User: My target is an RNA 2',3'-cyclic phosphodiesterase from Paracoccaceae: MIRAFVAIPLPESVRSRLSVTQFLLPIARPVAPENFHLTLAFLGDQYEDRLEDLHHALERLRAPPFALEIGALGVFRGDRPRSVHATVRPEPALNHLQARIARAIDETGLRRDTRRFTPHVTLGRFGPEEGNAPALAKAMGEIGALSIPPFEVTEFALMRSLLRPDGAVHDALARYALRG

My starting design is a 76-residue minibinder: MSLRSSSGGEDYDRYWRAAYERLADSGRFSVEAFEEADGAYDSEEEEIAALVEYLRDHLPPDLFEEVFEAMEAASR

Backbone model:
């Protein structure tokens, strides 16, 4: 079995800017910068022949390229944060792409995480007693707006996540160009 | 004893239970602390990452290797 997800890879320039931002935050468990990504769908453990079915469906998917802009820093639980992330400025094309990918997954009969799609790039996580909400909020306020230029999304990828004792390793199983 | 996060995904629940059973069998780590560390994350991807990170940081290396192997063996 392969642990799989579908994601938008980030350009190296965006990853470098996020890595600097990450360094300035009081993060207990930083995400390795080479693993920064925007998840479109999480599949979990899947058989390879089942992923081949999805691959063929994703190859047929047609969508135009679009621009994304990283927004502000955010947390999902402000009183006891479990993670810190960079938000993505609202873009209807992103939501349309995600919905079509989710539909392709469902039509191939694969299971996926069906929780609400809230596009973000995770920078790090905190354990139950590792959060310091005042310190995190202070650091986020001192950083302020992220001045990261918009980037063009020209592809998405079917990714493998290989769990290792010292962190996950991500690699692309396939890449899909966006075109009209 | 069979408490789990209501936000957990199917793969996360399987990994979490495998870890819980091995921790309970070892007697070397508080299963009550492990249960209390279970928390809400935005996605199953985040839940799985957080689980491995918690265990790595809180377990002795030999126990972590044993628990990690049990979690990987629980994958189908």
């Amino acid at each position: 079995m392969i642990r799989a997800f579908v994601a938008i890879p980030l350009p190296e320039s965006v990853r470098s800017r996020l890595s600097v931002t990450q360094f300035l935050l009081p993060i207990a468990r930083p995400v390795a910068p080479e693993n920064f990504h925007l998840t479109l769908a999480f599949l979990g453990d899947q058989y390879e022949d089942r992923l081949e079915d999805l691959h063929h469906a994703l190859e047929r998917l047609r969508a135009p390229p679009f621009a994304l802009e990283i927004g502000a820093l955010g947390v999902f639980r402000g009183d006891r944060p479990r993670s810190v992330h960079a938000t993505v400025r609202p873009e209807p094309a992103l939501n349309h792409l995600q919905a079509r990918i989710a539909r392709a997954i469902d039509e191939t009969g694969l299971r996926r995480d069906t929780r609400r799609f809230t596009p973000h790039v995770t920078l790090g996580r905190f354990g139950p007693e590792e959060g310091n909400a005042p310190a995190l909020a202070k650091a986020m306020g001192e950083i302020g707006a992220l001045s990261i230029p918009p980037f063009e999304v020209t592809e998405f990828a079917l990714m493998r996540s290989l769990l290792r004792p010292d962190g996950a390793v991500h690699d692309a199983l396939a890449r899909y160009a966006l075109r009209g | 004893m069979s408490l789990r996060s209501s936000s957990g995904g199917e793969d996360y629940d399987r990994y979490w239970r495998a870890a819980y059973e091995r921790l309970a069998d070892s007697g070397r780590f508080s299963v009550e602390a492990f249960e209390e560390a279970d928390g809400a994350y935005d996605s199953e991807e985040e839940e799985i990452a957080a689980l491995v990170e918690y265990l790595r940081d809180h377990l002795p290396p030999d126990l972590f290797e044993e628990v990690f192997e049990a979690m990987e063996a629980a994958s189908r």

Where does it sit?

Reply: It lies across the target's strands and neighboring loops. The site is rich in arginines, including target R29, R82, R115 and R125, with nonpolar patches at F42, P128, L163 and P165. The binder's acidic helix 3 supplies much of the interface, helped by the preceding loop and helices 1 and 4. All structures and outcomes here are computed, so experiments could show something different.

User: Binder A50, in helix 3, grazes target R125. Is A to D at position 50 harmful or helpful?

Reply: It is predicted to be harmful. D50 forms salt bridges with target R29 and R82, but binder Y41 loses its hydrogen bond to the backbone of target F126. A larger side chain here may disturb the binder's loop. The starting design remains the parent, on which the next variant is built.

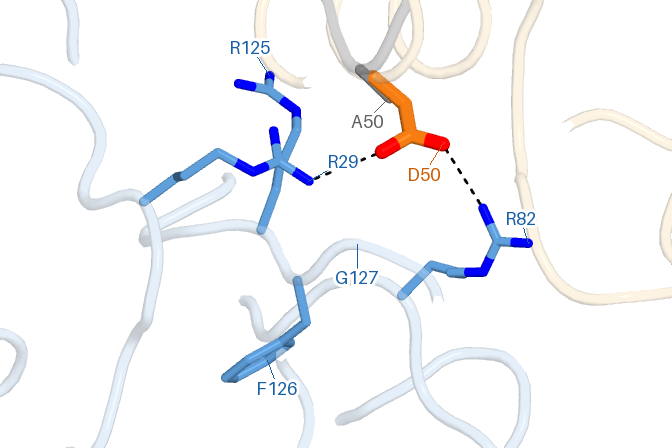
A to D at position 50, with the old side chain gray, the new one orange, and target residues including R29, R82 and R125 blue. Dashes in these pictures mark polar contacts in a single prediction; the description keeps to bonds found in a majority of the models.

User: Binder S43, in the loop, lightly touches target D113 and R115, while binder D57 pairs with target R29. Do S to E at position 43 and D to Y at position 57 cost us anything?

Reply: Yes, a great deal of predicted binding. The variant has no reliable modelled placement, so its contacts cannot be read. Removing the charge facing target R29 may matter, but neither edit can be singled out.

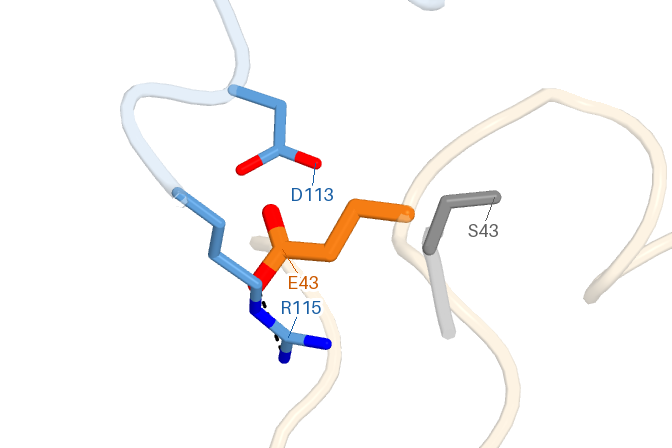
S to E at position 43, beside target D113 and R115.

User: Binder A49 rests against target R125, and binder F68, in helix 4, against target L163, R164 and P165. Were the binder to carry A to E at position 49 and F to L at position 68, how would it fare?

Reply: Better than the parent, the predictions say, so both edits carry forward. Both new residues keep the same packing partners. Glutamate plausibly suits the positive charge nearby, and leucine may fit the target loop more easily, though this variant does not separate their effects.

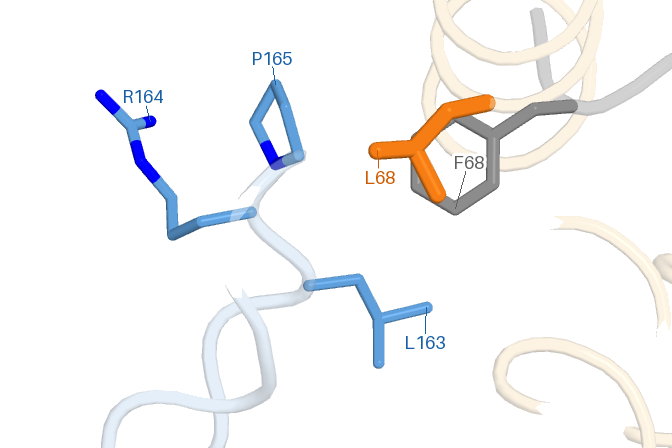
F to L at position 68, beside target L163, R164 and P165.

User: Binder E46, in helix 3, hydrogen-bonds to target T122 and forms a salt bridge with R125. How should E to Q at position 46 rank?

Reply: Below the parent in predicted binding. Q46 hydrogen-bonds to both target residues, but its neutral amide cannot form the salt bridge. Although binder E49 picks one up with target R125, the charge at position 46 seems to matter in its own right.

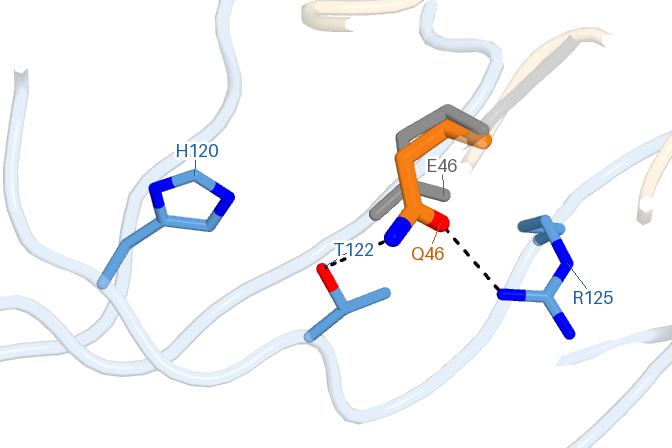
E to Q at position 46, with target H120, T122 and R125.

User: Binder H58, in helix 3, only brushes target R29 and E130. Does H to N at position 58 improve complementarity?

Reply: No, predicted binding is about the same, and the parent stays. N58 just reaches target R29, so this position probably contributes little.

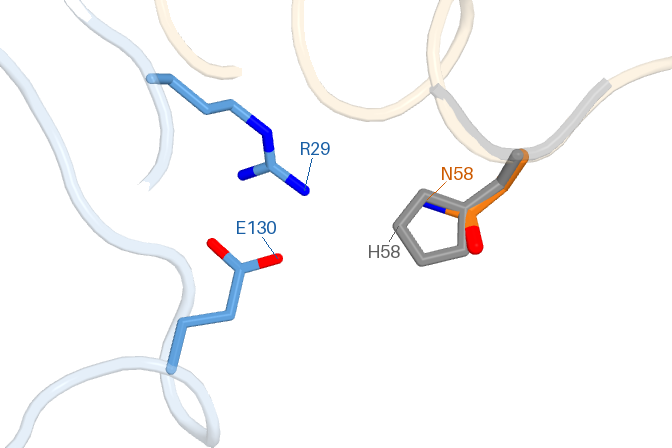
H to N at position 58, near target R29 and E130.

User: Binder A37, in the loop, makes marginal contact with target P128. So if I introduce A to W at position 37, does binding go down?

Reply: No, it is predicted to go up, and this variant becomes the parent. W37 packs against target P128, while binder D38 gains contact with that proline, plus a salt bridge and a backbone hydrogen bond to target R82. Aromatic rings pair well with proline, and this one may also settle the binder's loop.

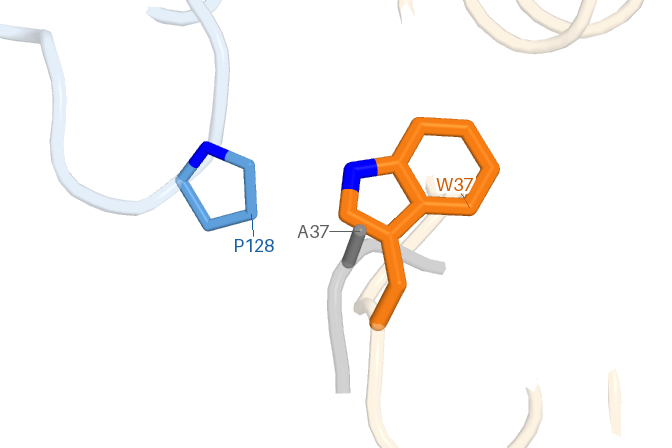
A to W at position 37, beside target P128.

User: Binder S43 still skims target D113 and R115. Does S to D at position 43 help or harm the complex?

Reply: Neither; it is computed to be roughly neutral and is not kept. D43 hardly engages either residue, which may be why the added charge brings no benefit.

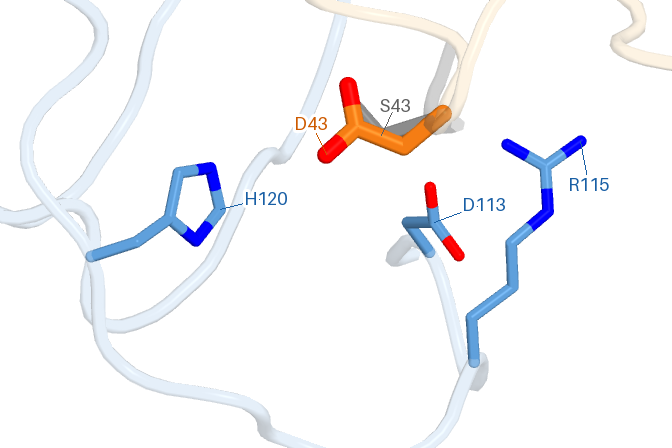
S to D at position 43, with target D113, R115 and H120.

User: Binder L68 lies against target L163, R164 and P165. Is there a cost to L to F at position 68?

Reply: Yes, predicted binding weakens. F68 touches the same residues, but binder E65 loses contact with target P165, and binder E72 loses its hydrogen bond to the backbone of target L163. This reversal isolates leucine's advantage in the current parent. The bulkier ring may keep helix 4 from seating as well.

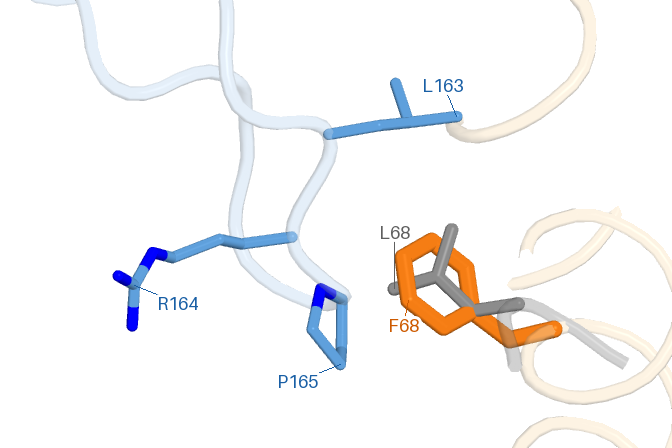
L to F at position 68, against target L163, R164 and P165.

User: Binder E53, in helix 3, leans on target R29 and forms a salt bridge with R125. How would the binder fare with E to D at position 53 alongside that same L to F at position 68?

Reply: It is expected to fare worse than the parent. Both residues keep their partners, but packing is lost elsewhere, including between binder E45 and target T39. Phenylalanine is unfavorable alone, so it could account for the decline.

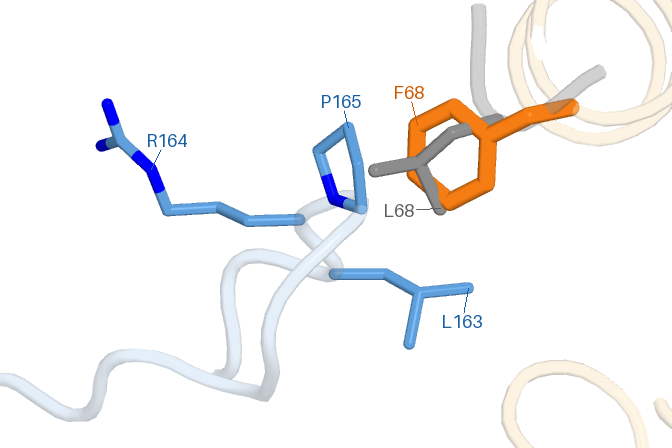
L to F at position 68, with target L163, R164 and P165.

User: Binder S75, at the end of helix 4, scarcely reaches target M1 and D45. Where does S to M at position 75 rank?

Reply: Level with the parent in the predictions, so serine stays. M75 packs against target D45, but binder R14 loses its salt bridge to that residue. The gain and loss may cancel.

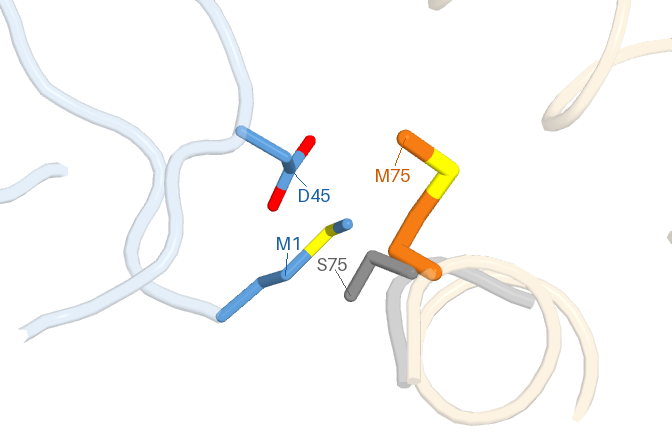
S to M at position 75, near target M1 and D45.

User: Binder Y20, in helix 1, has no lasting target contact, and binder E53 still meets target R29 and R125. Do Y to H at position 20 and E to D at position 53 improve the fit?

Reply: No, modelled binding is essentially unchanged, and neither is kept. H20 stays unengaged, while D53 preserves the packing and salt bridge. A shorter acid appears tolerable there.

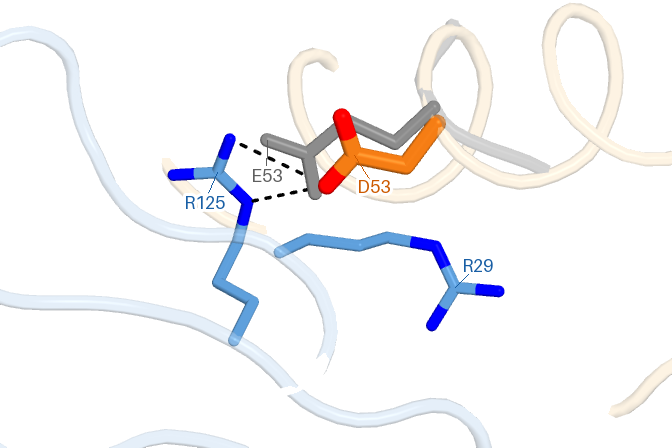
E to D at position 53, with target R29 and R125.

User: Binder Y41, in the loop, packs against target R82 and R125 and hydrogen-bonds to the F126 backbone. Binder E45 hydrogen-bonds to target H37 and T39. If I introduce Y to E at position 41 and E to Q at position 45, does binding go down?

Reply: Yes, it is predicted to drop sharply. E41 still touches target R82 and finds hydrogen bonds to S83 and R115, but gives up R125 and F126. Binder Q45 keeps the bond to target T39 and loses H37. The missing ring, the missing charge at position 45, or both could be responsible.

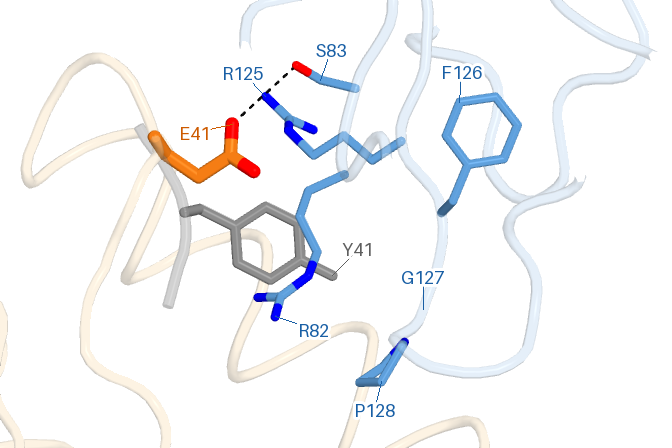
Y to E at position 41, among target R82, S83, R125 and F126.

User: In helix 3, binder I48 sits against target F42, and binder A50 grazes target R125. Are I to W at position 48 and A to Q at position 50 harmful or helpful?

Reply: Very harmful, by prediction. No dependable arrangement of the complex emerges, so contacts cannot explain the result. Both side chains grow, which makes crowding a reasonable guess.

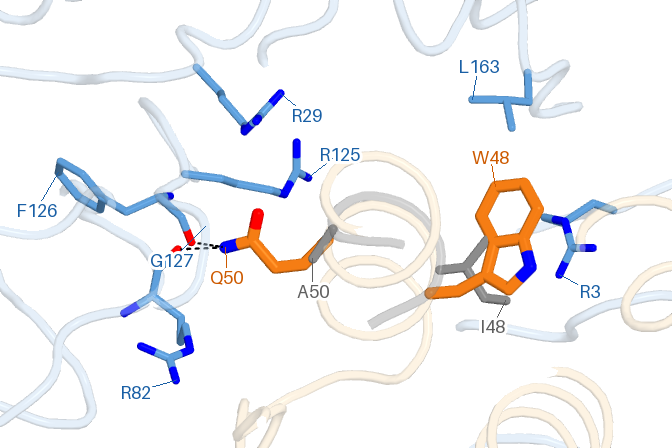
I to W at position 48 and A to Q at position 50, with target residues including R3, R29, R125 and L163.

User: With binder I48 on target F42 and binder L68 on target L163 through P165, do I to F at position 48 and L to G at position 68 cost anything?

Reply: Yes, the computed loss of binding is large. F48 packs against target R3 instead of F42, and binder G68 retains only a faint contact with target L163. Both nonpolar contacts are disrupted, and glycine may also loosen helix 4, so each edit's share is unclear.

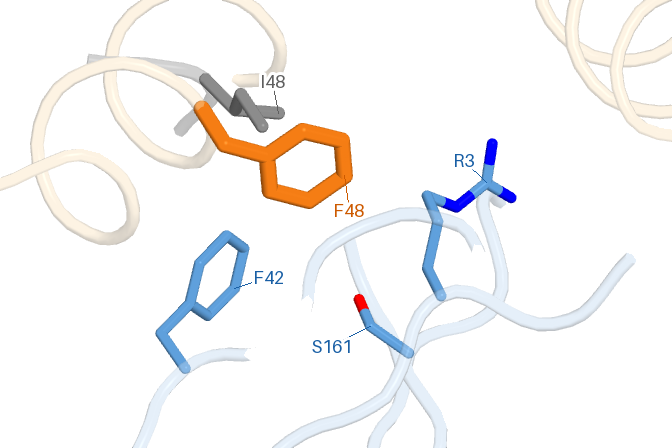
I to F at position 48, with target R3, F42 and S161.

User: Binder Y15, in helix 1, hydrogen-bonds to target D45, and binder E49 now forms a salt bridge with target R125. Were the binder to carry Y to A at position 15 and E to Q at position 49, how would it do?

Reply: Far worse than the parent, according to the predictions. A15 makes no consistent contact, and Q49 touches target R125 without the salt bridge. Either lost interaction could contribute.

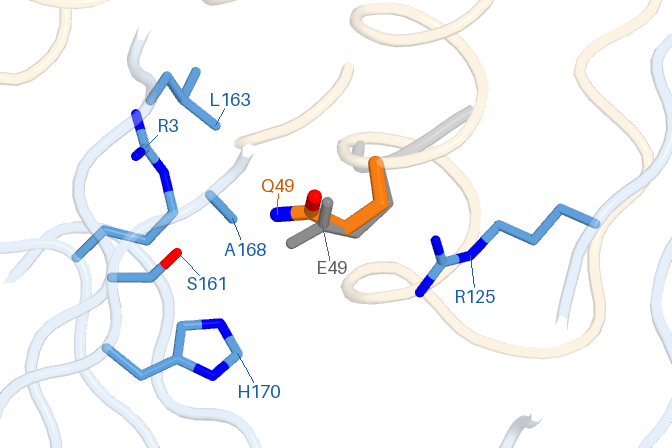
E to Q at position 49, with target residues including R3, R125 and H170.

User: Binder Y41 contacts target R82, R125 and the F126 backbone. How should Y to V at position 41 rank?

Reply: Below the parent in modelled binding. V41 keeps only the packing against target R82. Like glutamate at this position, valine lacks tyrosine's combination of a broad ring and a hydroxyl at its tip, which probably lets it pack and hydrogen-bond at once.

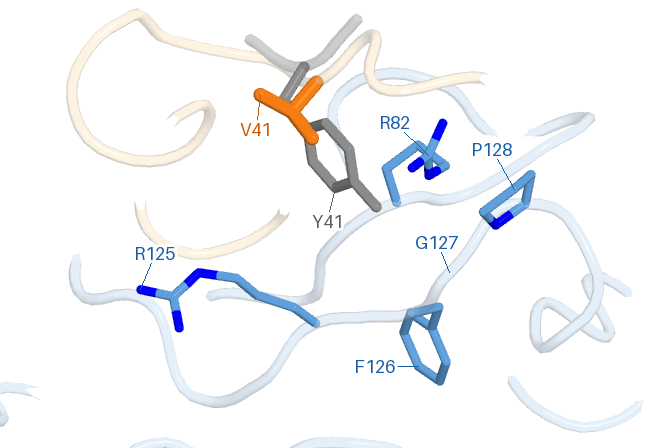
Y to V at position 41, among target R82, R125 and F126.

User: Which design comes out best overall?

Reply: The predictions favor the one with A to W at position 37, A to E at position 49 and F to L at position 68. It ranks above the start and has a confidently modelled interface: MSLRSSSGGEDYDRYWRAAYERLADSGRFSVEAFEEWDGAYDSEEEEIEALVEYLRDHLPPDLFEEVLEAMEAASR

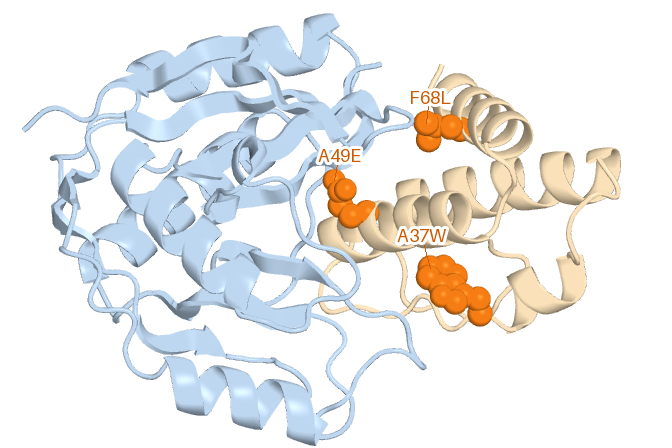
The final complex, with the target pale blue, the binder pale orange, and side chains that differ from the start as orange spheres.

User: What does this target want from a binder?

Reply: The predictions favor an acidic helix 3 facing the target's arginines. Binder E46, E49 and E53 all pair with target R125, with the clearest evidence for charge at position 46, while aspartate seems acceptable at 53. Binder Y15, E45 and D57 add polar contacts that look worth keeping, though that evidence comes from paired edits.

Around this core, they favor tryptophan at 37 against target P128, tyrosine at 41 reaching the target F126 backbone, and leucine over phenylalanine at 68 against target L163 through P165. Isoleucine at 48, on target F42, and alanine at 50 look safest unchanged.

They argue against neutralizing the central acids, enlarging positions 48 and 50, or stripping down the side chains at 41 and 68. The edits at peripheral positions 58 and 75 bring no predicted gain.